Substitutions in a minibinder against thioredoxin

The binder covered a surface of thioredoxin formed by a short helix and neighboring loops, where exposed hydrophobic side chains lay among charged ones. All structures and binding effects described here were inferred by computation, not observed in experiments.

Target sequence: MEQLPKMTIDQLKNKIAQGSYVLFFTADWCADCRFIKPAMPEIEAEFADQYQFIKVDRDENLDLCASLDVMGIPSFIVFKDGKEADRFVSKDRKTKQEVEKFLKQVD

Starting binder, 86 residues: NKYKTLEELIKEAEEIVKKHGSKHAIKIFLLKLSHPEEFKDLKALAKVLKKLGKKEAIKYVIKFFDEMPDSESRKRAEEILKILKQ

Predicted structure:
Amino acid sequence: MEQLPKMTIDQLKNKIAQGSYVLFFTADWCADCRFIKPAMPEIEAEFADQYQFIKVDRDENLDLCASLDVMGIPSFIVFKDGKEADRFVSKDRKTKQEVEKFLKQVD
Amino acid sequence: NKYKTLEELIKEAEEIVKKHGSKHAIKIFLLKLSHPEEFKDLKALAKVLKKLGKKEAIKYVIKFFDEMPDSESRKRAEEILKILKQ
């Protein structure tokens, strides 16, 4: 999974302007992020034909998190051709099955 | 791991306000609740939030309280809210 370097919101918009992306917001200190982390390679492989996955470290990209209103992690945002299609932001830890269900329901 | 002084935190906040506005700066400083090692204490962080806008900071702490990524961050958010309301 590609890790996003530190960049501005405008640079991100240019990067994801075309195509379908899943942004995975995470940090190493986050216990709930460590919980889903082992499942992420399988999730990425399952949806590889539909989405390019990008890991966003919350602390490296604080400005992106603030711009996108991402406070909690782990969080997922789906972008299609530069537009936000859906997001999975909650206070609860997320299971593999919950993430898969979320990604399957995105139009 | 050397924490930032109050003066350094205020300078950071002013730079963010100049580039992005006060709402963005408030969000950045709330994200710091996950990193208590970056500031001396919660009073220092609360002083920055008050300078950025007390009423708006209270609004954002409440809005994002349930999204804090761990119990310690939520405890720190609770304490920040008490200080802001004083």

At the start, binder helix 2 lay against target L62, D63 and A66, while helix 4 met target M71. Each variant was compared with the parent sequence, the best design at that point. Residues belong to the binder unless marked as the target's.

E to K at position 78 left the ranking about the same. Neither side chain at this helix 5 site made steady contact with the target, which probably explained the tolerance for charge reversal. E78 was retained.

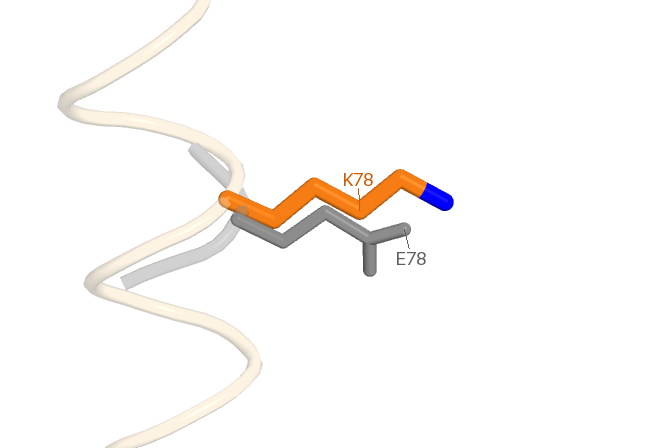
E to K at position 78, with no target residue near enough to draw; close-ups show old side chains in gray, new ones in orange and target residues in blue. In every panel, a dashed line is a polar contact in that particular model; the text counts only contacts that most of the models share.

H to R at position 24, K to I at position 27 and E to L at position 67 gave a large predicted loss. In the parent, H24 hydrogen-bonded to target D63, K27 formed a salt bridge with target D69, and E67 rested against target M71. The variant could not be placed reliably, perhaps because polar pairings were removed.

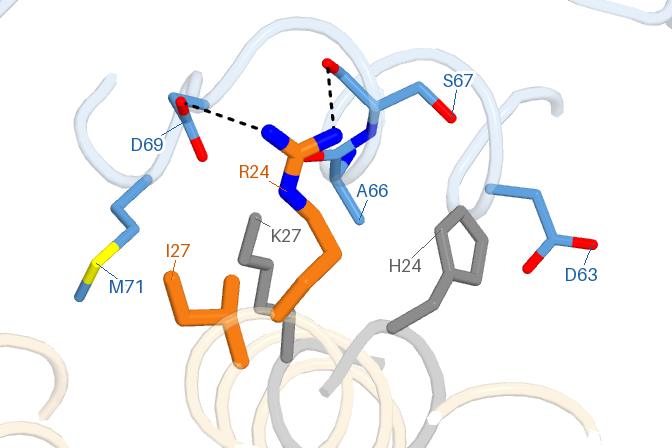
H to R at position 24 and K to I at position 27, with target D63, A66 and D69.

A to E at position 25 ranked far worse. A25 had no steady target contact, yet the variant lacked a dependable binding mode. A larger, charged side chain may have disturbed the seating of helix 2 within the binder.

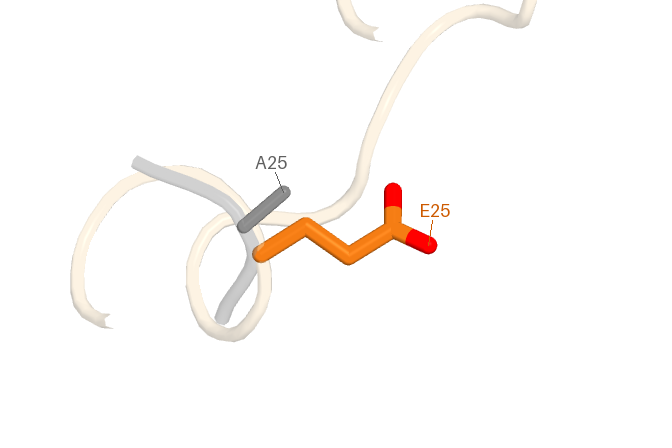
A to E at position 25, with no target residue in drawing range.

H to K at position 20 was predicted to stabilize the complex. In helix 1, histidine had only grazed target D63, whereas the longer, positive lysine formed a salt bridge with it. Although H35 lost its packing against target D59, this variant became the parent sequence.

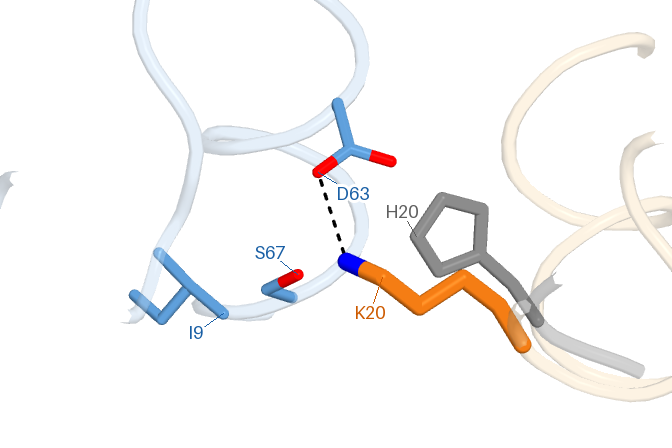
H to K at position 20, with target I9, D63 and S67.

Combining K to Q at position 27, I to V at position 28 and R to A at position 74 ranked far worse, with no reliable complex. Glutamine lacked the charge that paired with target D69, and valine offered less bulk for target L62 and A66. R74 had only brushed target K91, but individual effects could not be separated.

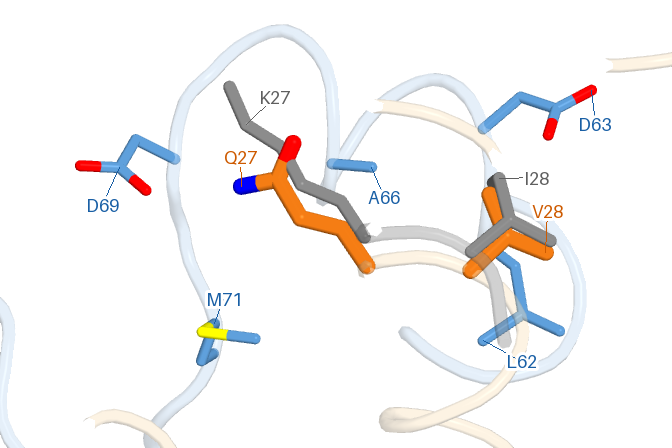
K to Q at position 27 and I to V at position 28, with target L62, A66 and D69.

K to E at position 27, I to V at position 28 and F to H at position 64 were predicted to destabilize the complex greatly. The binder's placement became uncertain. Glutamate might have repelled target D69, while the other substitutions could have thinned the hydrophobic cover over target L62, A66 and M71.

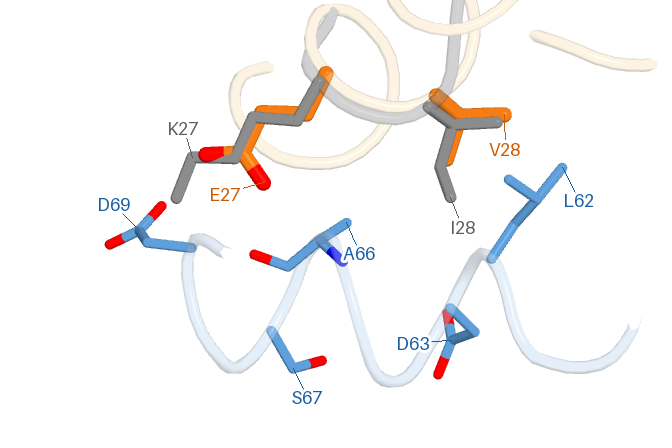
K to E at position 27 and I to V at position 28, overlaid on the parent's pose beside target L62, A66 and D69.

H to K at position 24, L to I at position 30 and E to N at position 67 produced a large predicted loss. K24 formed a salt bridge with target D63 and I30 reached target M71. However, N67 lost glutamate's packing and its hydrogen bond to the target K91 backbone, and I28 left target L62. The new contacts apparently did not compensate.

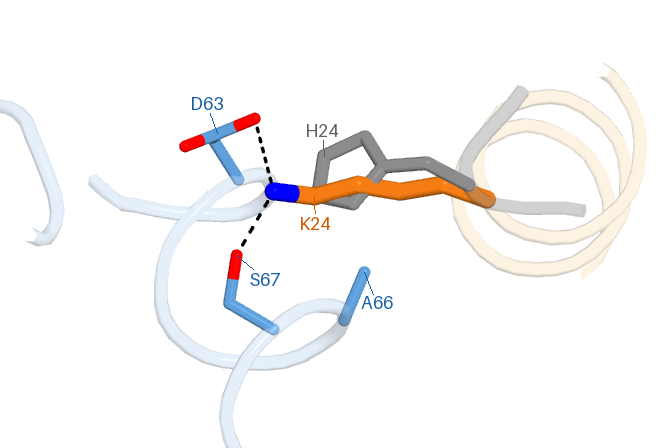
H to K at position 24, with target D63, A66 and S67.

K to A at position 32 ranked far worse and left no trustworthy pose. This helix 2 lysine had lain against target L62, suggesting that its long hydrocarbon stem supplied packing that alanine could not.

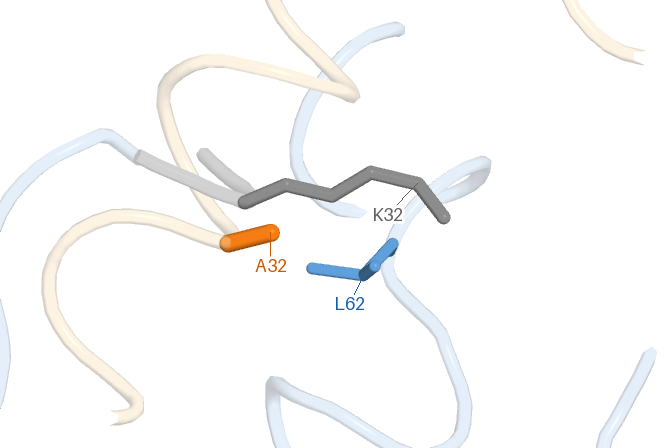
K to A at position 32, with target L62.

H to S at position 35 was predicted to be roughly neutral. The loop histidine had leaned on target W29, which serine only skimmed, so that ring contact seemed dispensable here. The parent sequence was kept.

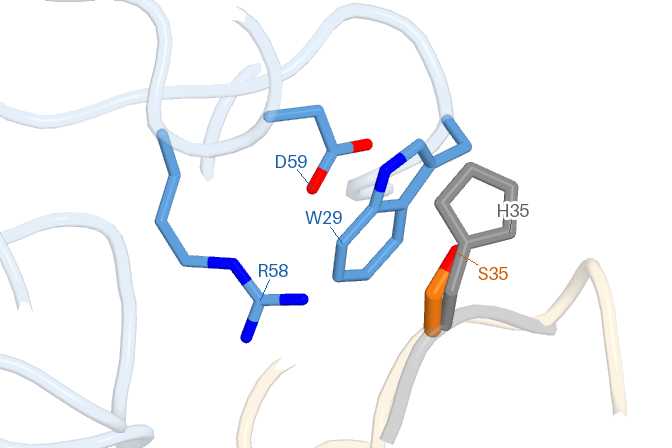
H to S at position 35, with target W29, R58 and D59.

L to V at position 30 with P to K at position 69 brought a predicted gain. V30 settled against target M71, which leucine had hardly touched. Loop residue 69 exchanged target W29 for target D32, K91 and D92, a partly acidic patch. Y60 also reached target M71, and K27 hydrogen-bonded to the target A66 backbone, suggesting a closer overall fit. Neither substitution could be credited alone, and both were carried forward.

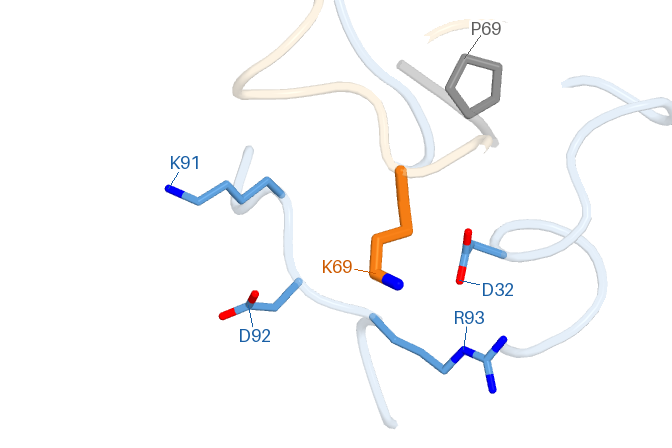
P to K at position 69, with the old binder overlaid on the new pose beside target D32, K91 and D92.

I to E at position 28 with K to R at position 69 was predicted to destabilize the complex severely, and no dependable arrangement emerged. Arginine preserved the charge near target D32 and D92, so the likelier cause was a carboxylate facing the nonpolar target L62 and A66.

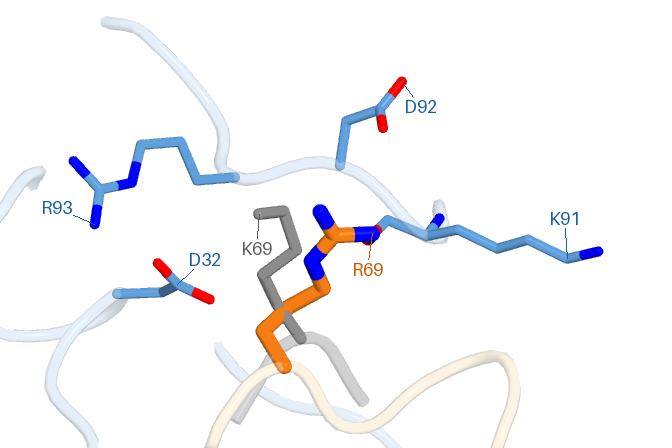
K to R at position 69, with target D32, K91 and D92.

K to H at position 20 gave a large predicted loss. In this parent, K20 only grazed target D63 and S67, and histidine made no steady contact. Farther away, V30 lost target M71 and M68 lost target I73. The local contacts did not explain so large an effect.

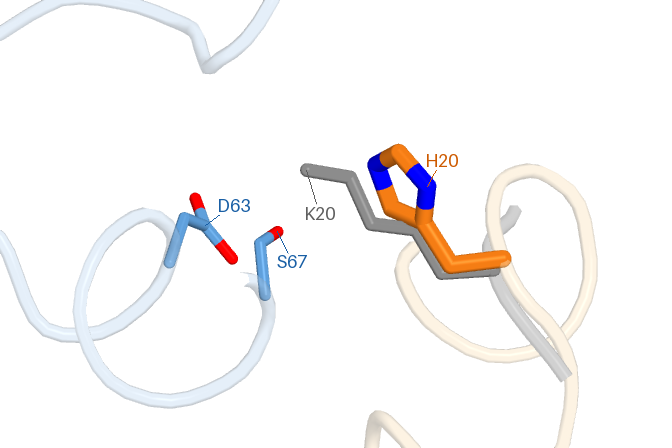
K to H at position 20, with target D63 and S67.

S to L at position 34 with K to W at position 69 ranked far worse. Tryptophan kept lysine's target partners, but L34 lost serine's hydrogen bond to target R58 and its contact with target W29. Nearby, H35 lost a hydrogen bond to target D59. Disruption of this polar cluster at the end of helix 2 was a plausible cause.

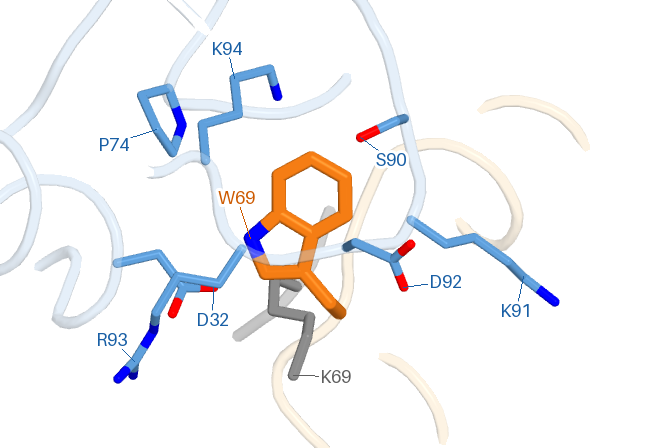
K to W at position 69, with target D32, K91 and D92.

E to N at position 67 with R to K at position 76 ranked worse. E67 had hydrogen-bonded to the backbone of target M71 and G72 and lain against target M71 and V89, whereas the shorter asparagine merely brushed target K91. Position 76 had no steady target contact in either form.

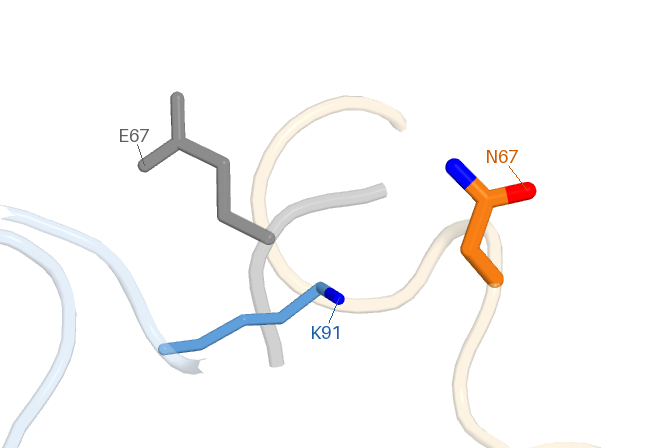
E to N at position 67, with the old binder overlaid on the new pose beside target K91.

I to A at position 28, L to K at position 31 and D to E at position 66 led to a large predicted loss, without a reliable pose. I28 and L31 had together covered target L62, A66 and M71, while D66 scarcely touched target S90 and K91. Shrinking one hydrophobic side chain and charging another probably undermined the center of the interface.

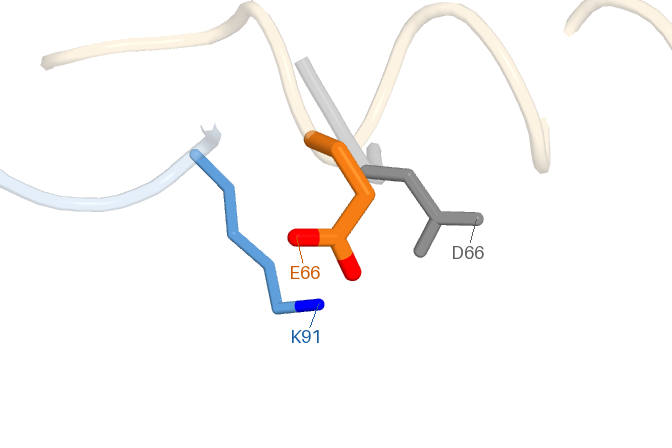
D to E at position 66, overlaid on the parent's pose beside target K91.

K to H at position 20, F to L at position 65 and K to P at position 69 ranked better, giving a new parent sequence. H20 lightly touched target D63, L65 gained a glancing contact with target K91, and P69 retained target D32 and D92. These small changes did not explain the predicted gain. Since H20 alone had been costly, its effect evidently depended on the accompanying substitutions.

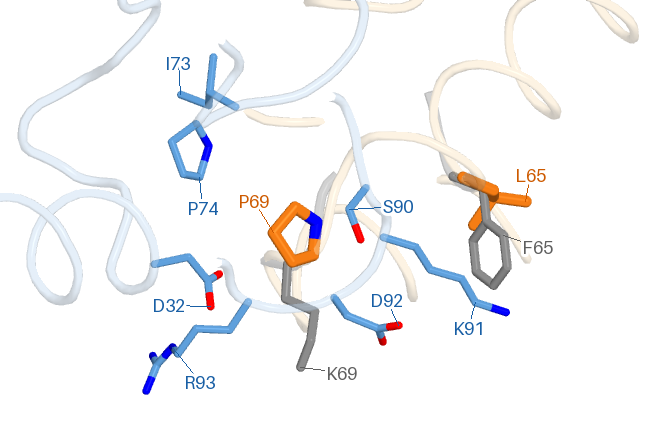
K to P at position 69 and F to L at position 65, with target D32, K91 and D92.

F to I at position 64 with E to N at position 67 was predicted to destabilize the complex strongly. I64 still met target M71, but residue 67 shifted its hydrogen bonding from the backbone of target M71 to that of target I73 and K91. D66 lost its backbone hydrogen bond to target K91, and M68 left target G72, suggesting that helix 4 sat differently.

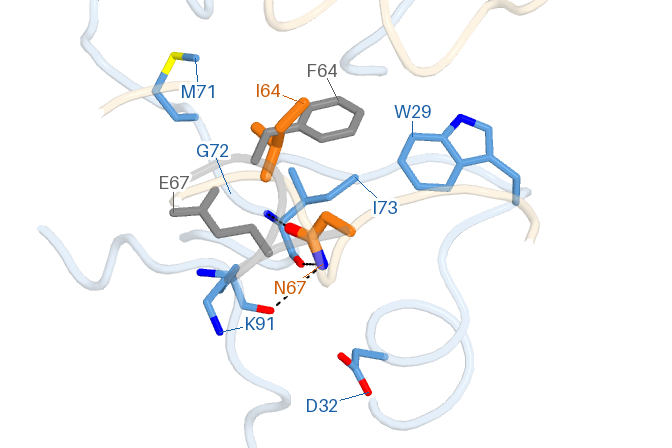
F to I at position 64 and E to N at position 67, with the old binder overlaid on the new pose beside target M71, I73 and K91.

E to N at position 67 alone gave a predicted loss. Asparagine kept target V89 but lost both the packing and the backbone hydrogen bond with target M71. A new salt bridge from K63 to target D69 apparently did not make up for this. The loss was milder than with I64 present, implying that phenylalanine was preferable at position 64, at least alongside N67.

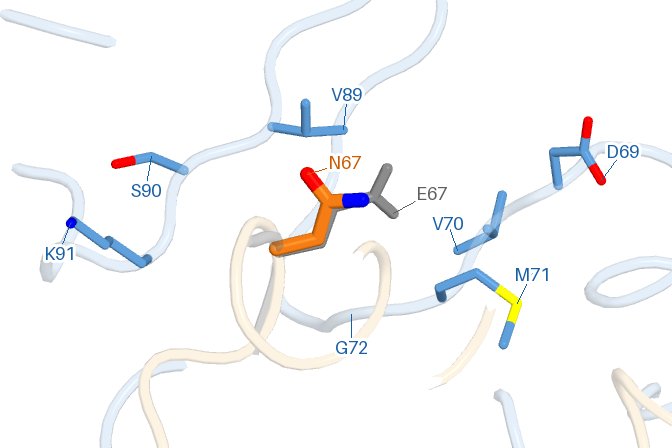
E to N at position 67, with target M71, G72 and V89.

L to W at position 31 ranked far worse, and the binder could not be positioned with confidence. Leucine had fitted among target R58, L62 and M71, a space probably too tight for an indole ring.

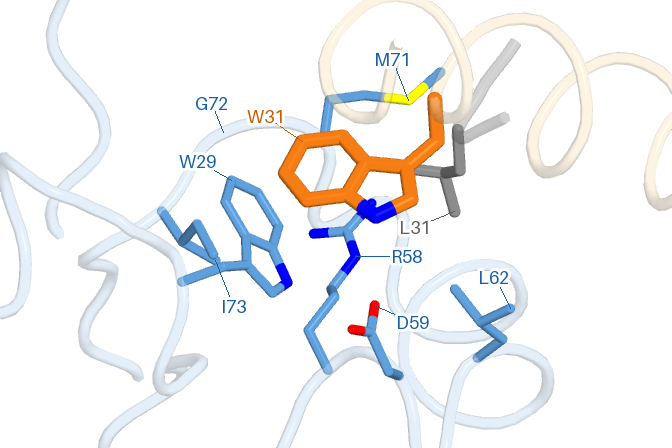
L to W at position 31, with target R58, L62 and M71.

The best design ranked far better than the start and had a confidently predicted interface. With positions 20 and 69 restored, it differed only by L to V at position 30 and F to L at position 65.

Final binder: NKYKTLEELIKEAEEIVKKHGSKHAIKIFVLKLSHPEEFKDLKALAKVLKKLGKKEAIKYVIKFLDEMPDSESRKRAEEILKILKQ

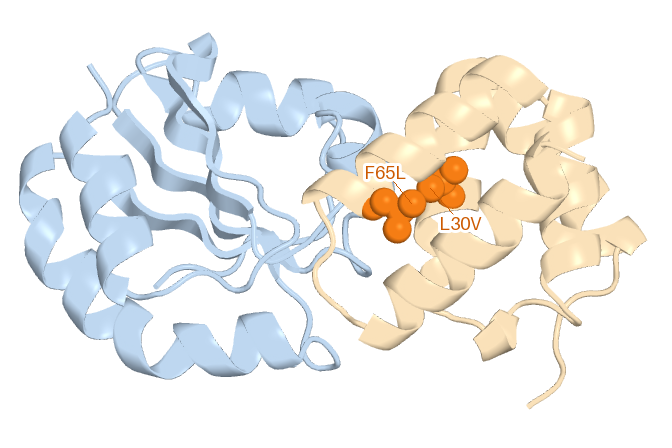
The final complex, with the target in pale blue, the binder in pale orange and side chains that differ from the start as orange spheres.

Overall, the predictions favored aliphatic side chains on helix 2: I28, V30, L31 and the stem of K32 covering target L62, A66 and M71, with aromatic Y60 and F64 also meeting that methionine. Around this center, they favored designs with H24 hydrogen-bonding to target D63, positive K27 beside target D69, small polar S34 at target R58, and E67 reaching the target M71 backbone. Several of these preferences, like that for L65, rested only on combined substitutions. The predictions argued against charge at positions 28 and 31, tryptophan at 31, glutamate at 25, and shortening K32 or E67, while serine at 35 and lysine at 78 were tolerated.